Interviewer: The target is the protein component of ribonuclease P from Spirochaetaceae: MKENLTKNERLGKKSDLNRIFANGNTSKCYGAKILFLKSSLTYSRFAITIVRKFGNAVERNYTKRIFREFFRKQKFSIKESYDIVFVVYPGDFSYQNRLEQFNLLIKRANLVKSH

The starting binder is a nanobody: QVQLQESGGGLVQAGGSLRLSCAASGTISEIYIAGWYRQAPGKEREFVATIISADNILYADSVKGRFTISRDNAKNTVYLQMNSLKPEDTAVYYCAVDDPDVPESTSIFDYWGQGTQVTVSS

How does it sit?

Designer: All structures and outcomes here come from computation, and none is measured. Numbering runs sequentially along each chain, without an antibody scheme. The binder's CDR1 lies against target V51, R52 and Y89. CDR2 covers target L17 and F21 on a helix and reaches T49 on a strand. CDR3 pairs its acidic residues with target K28, K33 and R108.

Interviewer: Each trial changes the incumbent, the best design so far. What does L58N+P103V do?

Designer: It is computed to be neutral. In CDR2, N58 keeps target F21 but trades L17 for N18. In CDR3, V103 settles against target C29, which proline only grazed. Some contacts elsewhere go, and the starting design stays.

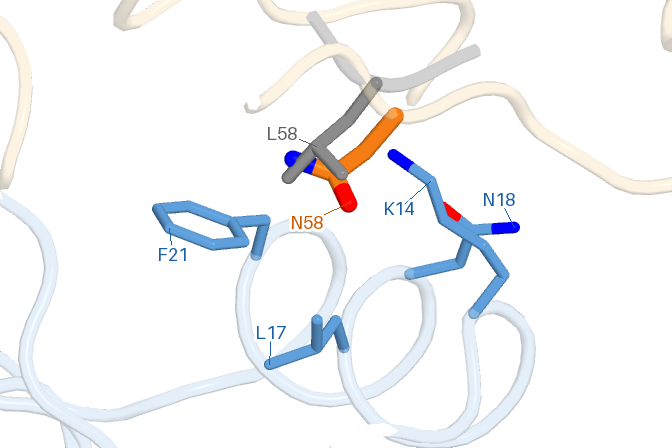
L58N beside target K14, L17, N18 and F21, with the old side chain gray, the new one orange and target residues blue. In every panel, a dashed line is a polar contact in that particular model; the text follows the consensus of the predictions, so the two can differ.

Interviewer: And D98S+D99L, in CDR3?

Designer: That is expected to hurt badly, leaving no reliable pose. D98 had a salt bridge to target K33 and a hydrogen bond to Y89, while D99 bonded to K28 through backbone. Removing negative charge beside lysines is a plausible cause, though neither swap is isolated.

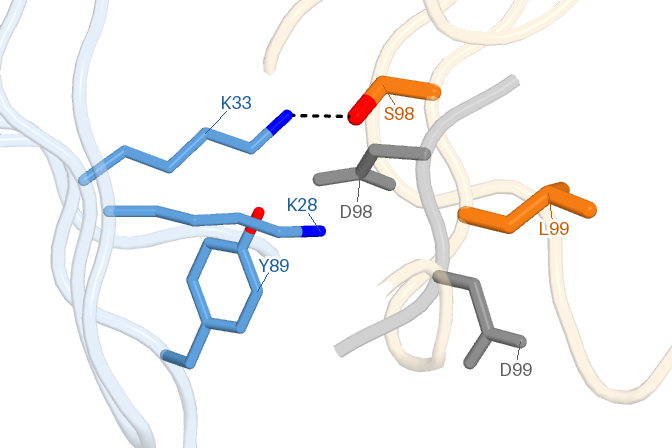
D98S+D99L with target K28, K33 and Y89.

Interviewer: What about P100Y?

Designer: No real change is expected. The tyrosine keeps proline's contact with target Y89, adds Y30 and hydrogen-bonds to the backbone of P90. Those additions bring no predicted gain, and the contacts don't explain why.

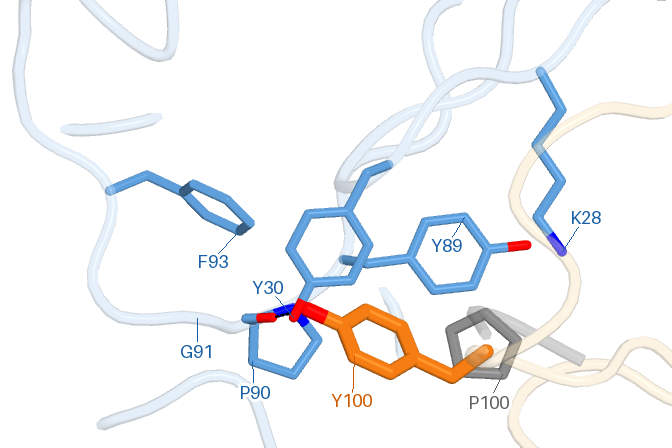
P100Y among target K28, Y30, Y89, P90, G91 and F93.

Interviewer: How does T50Y+Y59Q fare?

Designer: The CDR2 pair comes out about even. Y50 rests on target F21, as threonine did, and adds a hydrogen bond to its backbone. Q59 preserves the bond to target N18, which runs through backbone and so probably tolerates different side chains.

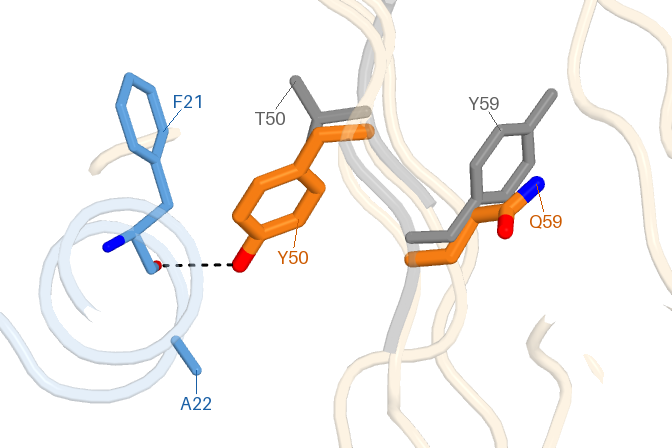
T50Y+Y59Q with target F21 and A22.

Interviewer: What if CDR2 takes I52V?

Designer: The computed effect is negligible. Valine is one carbon shorter but still reaches target F21 and T49, so a smaller hydrophobic side chain seems sufficient.

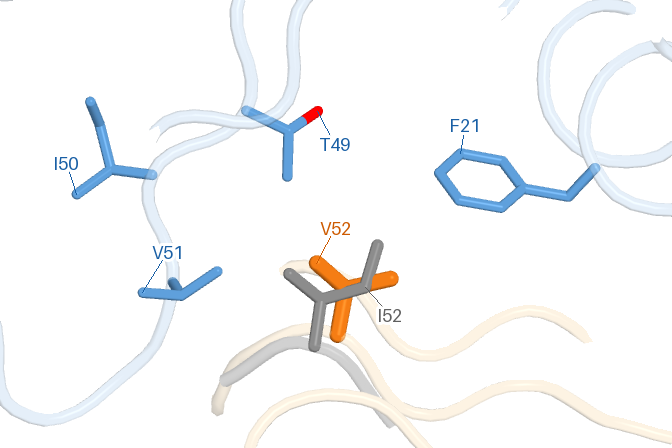
I52V near target F21, T49, I50 and V51.

Interviewer: And D110I, in CDR3?

Designer: It is computed to be strongly unfavorable. Aspartate formed a salt bridge with target K28, and with isoleucine no dependable pose emerges. A hydrocarbon side chain cannot balance the lysine's charge, which likely explains the loss.

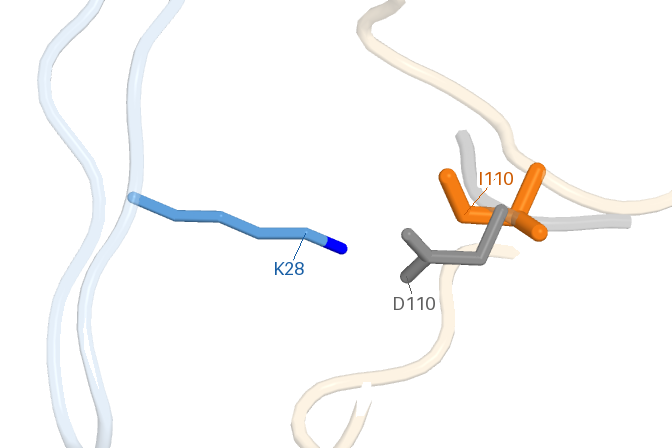
D110I beside target K28.

Interviewer: What happens with V102N+E104N?

Designer: This CDR3 pair is expected neither to help nor to hurt. N102 retains the backbone bond to target K28. N104 gives up glutamate's salt bridge to target R108, while binder P103 gains a backbone bond to that arginine. The bridge looks replaceable, at least in this combination.

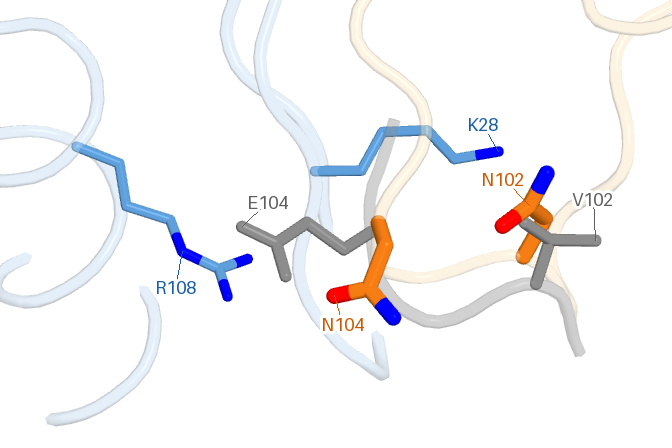
V102N+E104N with target K28 and R108.

Interviewer: And I57Q?

Designer: It makes no appreciable computed difference. This CDR2 position bonds to target K14 through backbone, and glutamine does so just as isoleucine did.

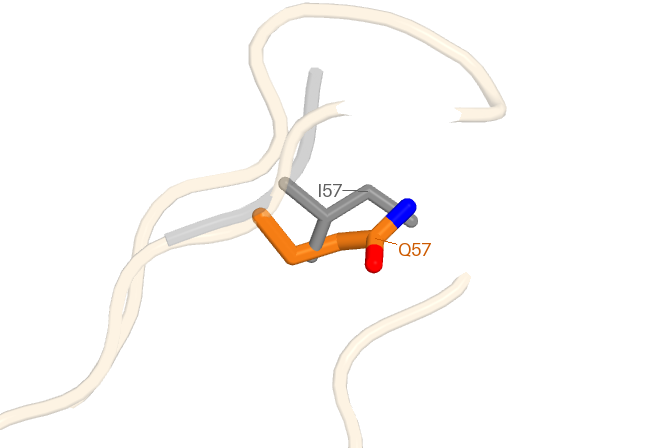
I57Q, with no target residue near enough to be drawn.

Interviewer: What does P103V do alone?

Designer: It is computed to be favorable. Proline only skimmed the target, whereas valine presses against C29 and Y30, and that closer nonpolar fit may be the reason. Binder E30 also gains a salt bridge to target K53, though E104 and S105 lose some packing. In hindsight, L58N may have cancelled this benefit earlier. P103V enters the incumbent.

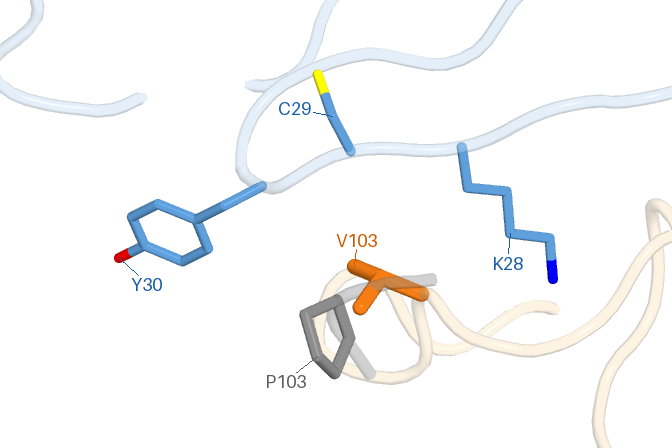
P103V against target K28, C29 and Y30.

Interviewer: On that design, what about I52D+I108R?

Designer: Expect it to hurt severely, as no credible pose is found. Binder I52 lay on target F21 and T49, and in this incumbent CDR3's I108 lies on F21 and L35. Both swaps put charge against a largely hydrophobic surface, so either could be responsible.

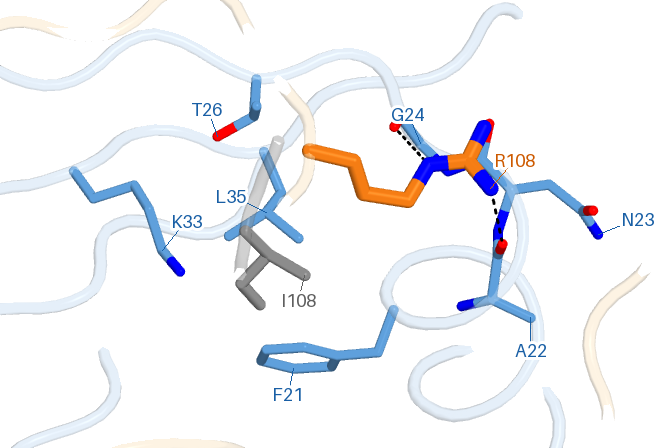
I108R with target F21, A22, N23, G24, T26, K33 and L35.

Interviewer: And L58D?

Designer: The computed effect is very unfavorable, with no trustworthy pose. Leucine covered target L17 and F21. Uncharged asparagine was tolerated here alongside P103V, so the trouble is probably the cost of burying a charge against those side chains.

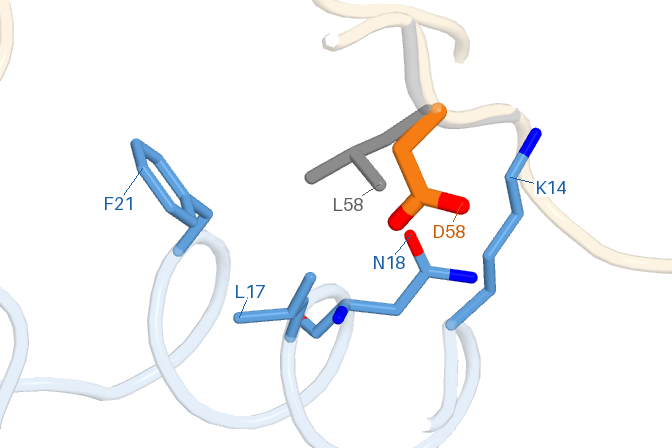
L58D laid onto the earlier design's pose, with target K14, L17, N18 and F21.

Interviewer: How about I57L?

Designer: It is computed to be level with the incumbent. The backbone bond to target K14 persists, as it did with glutamine, suggesting that this side chain matters little.

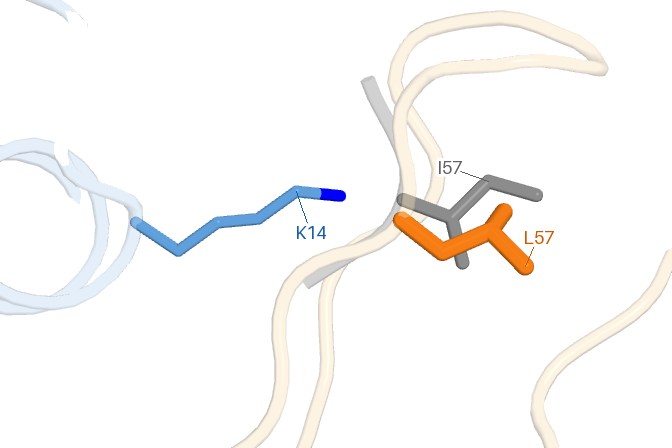
I57L near target K14.

Interviewer: And I108L?

Designer: Little change is expected. Leucine keeps the backbone bond to target K33 and the packing on L35, but loses F21. Reshaping an aliphatic side chain of the same size seems to offer nothing here.

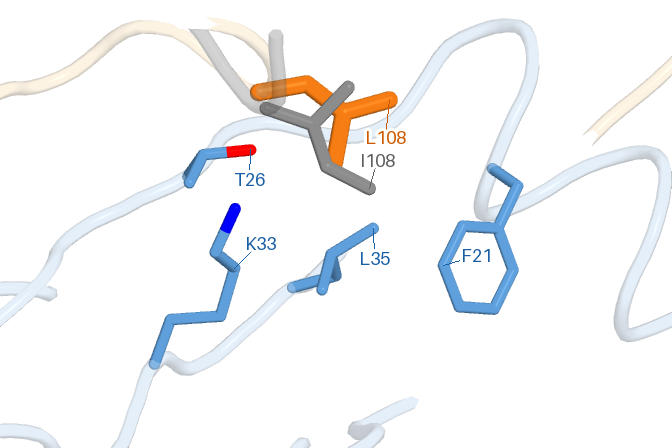
I108L with target F21, T26, K33 and L35.

Interviewer: What does D110W do?

Designer: It is expected to hurt greatly. The salt bridge to target K28 is gone, and the pose is no longer reliable. Isoleucine and tryptophan differ in shape but share this outcome, which points to the missing carboxylate.

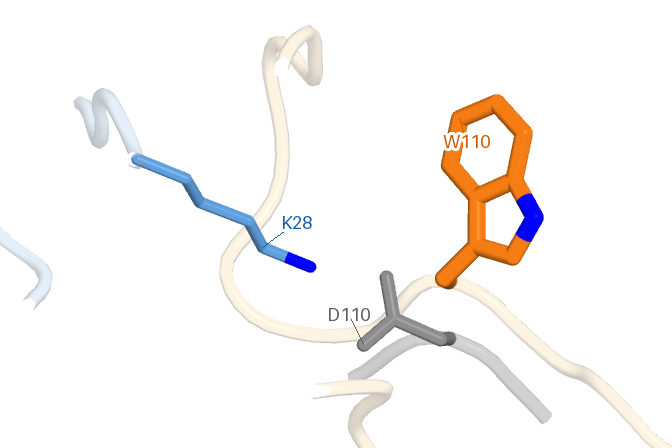
D110W beside target K28.

Interviewer: And D98Y+S107W?

Designer: Together they are computed to be highly unfavorable, with no convincing pose. Tyrosine cannot replace D98's salt bridge to target K33, and tryptophan adds bulk where serine just brushed target T26. Both pairs that remove D98 fare badly, which implicates it without proving the case.

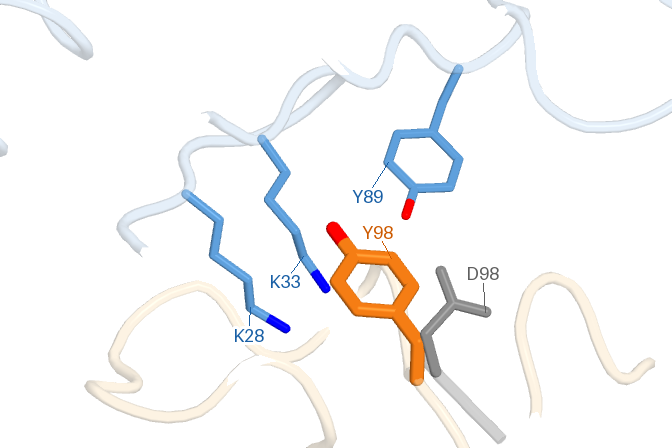
D98Y with target K28, K33 and Y89.

Interviewer: What about I108F?

Designer: This swap is expected to help. Phenylalanine keeps isoleucine's contacts with target F21 and L35 and the backbone bond to K33, then extends its packing to T26, K33 and V87. The broad ring apparently fills space that isoleucine and leucine leave open. The incumbent now carries P103V+I108F.

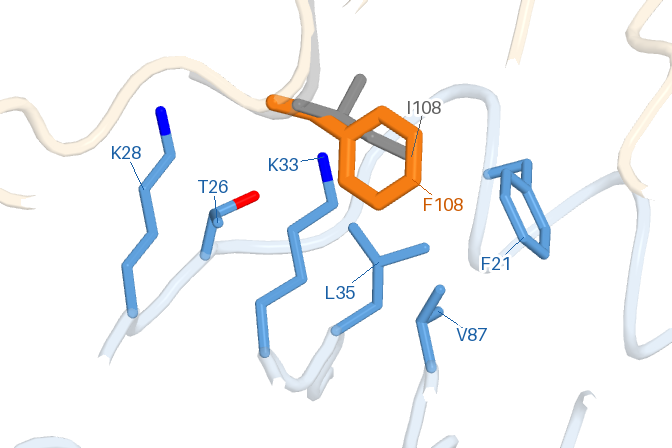
I108F among target F21, T26, K28, K33, L35 and V87.

Interviewer: How does L58D fare in that background?

Designer: Again it is computed to be strongly unfavorable, and no firm pose appears. Here leucine lay against target K14 as well as L17 and F21. The nearby lysine seemingly cannot compensate for putting an acid on the hydrophobic patch.

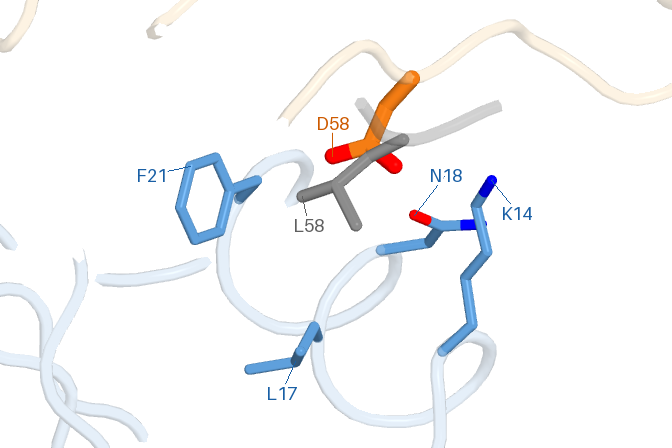
L58D with target K14, L17, N18 and F21.

Interviewer: And I33M+N56F?

Designer: The pair is computed to be favorable. In CDR1, isoleucine touched target V51, whereas the longer, flexible methionine reaches F21, K33, L35 and V87. In CDR2, asparagine hardly met target T49, but phenylalanine covers it along with L17 and F21. Framework Y37 gains a hydrogen bond to the backbone of F21, while binder E30 loses its bridge to K53. Burying more hydrophobic surface probably explains the gain, though I cannot divide the credit. Both swaps join the incumbent.

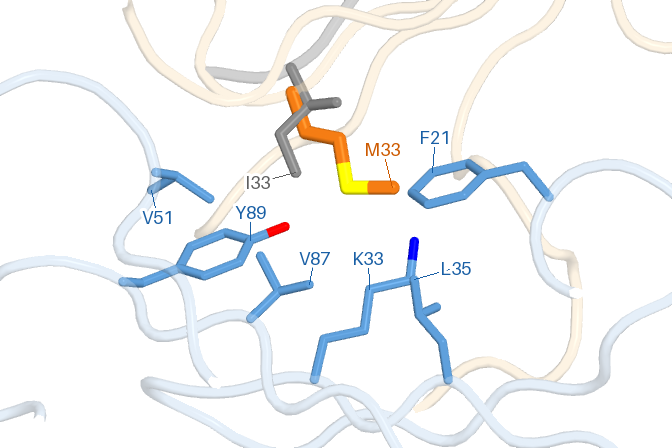
I33M with target F21, K33, L35, V51, V87 and Y89.

Interviewer: What happens with the reversion F108I?

Designer: It is expected to hurt. In this incumbent the ring spans target I20, F21, G24, N25, T26 and L35. Isoleucine retains only F21, L35 and the backbone bond to K33. The ring's wider reach appears to matter even with M33 and F56 present, so F108 stays.

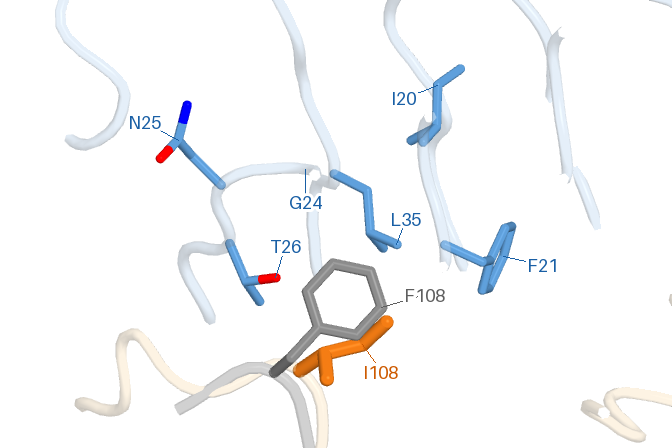
F108I with target I20, F21, G24, N25, T26 and L35.

Interviewer: Which design comes out best overall?

Designer: The one carrying I33M+N56F+P103V+I108F, which is computed to be far more favorable than the start and has a confidently predicted interface: QVQLQESGGGLVQAGGSLRLSCAASGTISEIYMAGWYRQAPGKEREFVATIISADFILYADSVKGRFTISRDNAKNTVYLQMNSLKPEDTAVYYCAVDDPDVVESTSFFDYWGQGTQVTVSS

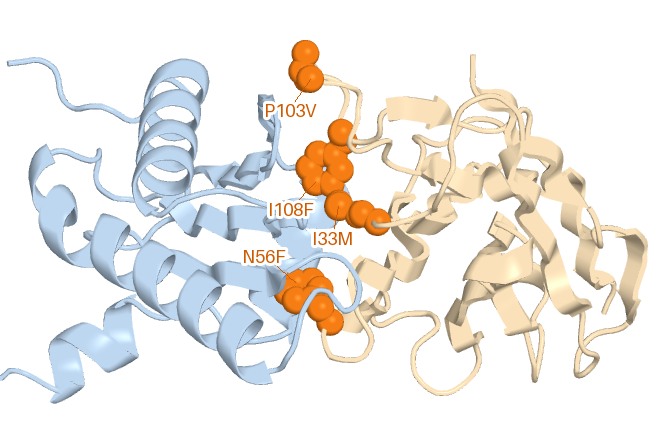
The final complex, target pale blue and binder pale orange, with side chains that differ from the start as orange spheres.

Interviewer: So what does this target want from a binder?

Designer: The predictions favor hydrophobic coverage of target F21 and its neighbors L17, L35 and V87. That means an aromatic ring at binder position 108, methionine at 33 together with phenylalanine at 56, and aliphatic side chains at 52 and 58. Valine at 103 suits the surface by target C29 and Y30.

They also favor keeping binder D110 opposite target K28, and probably D98 opposite K33. Binder positions 57, 59 and 102 bond through backbone and look more permissive. The predictions argue against stripping those aspartates or bringing charge onto the hydrophobic patch, most clearly at binder position 58.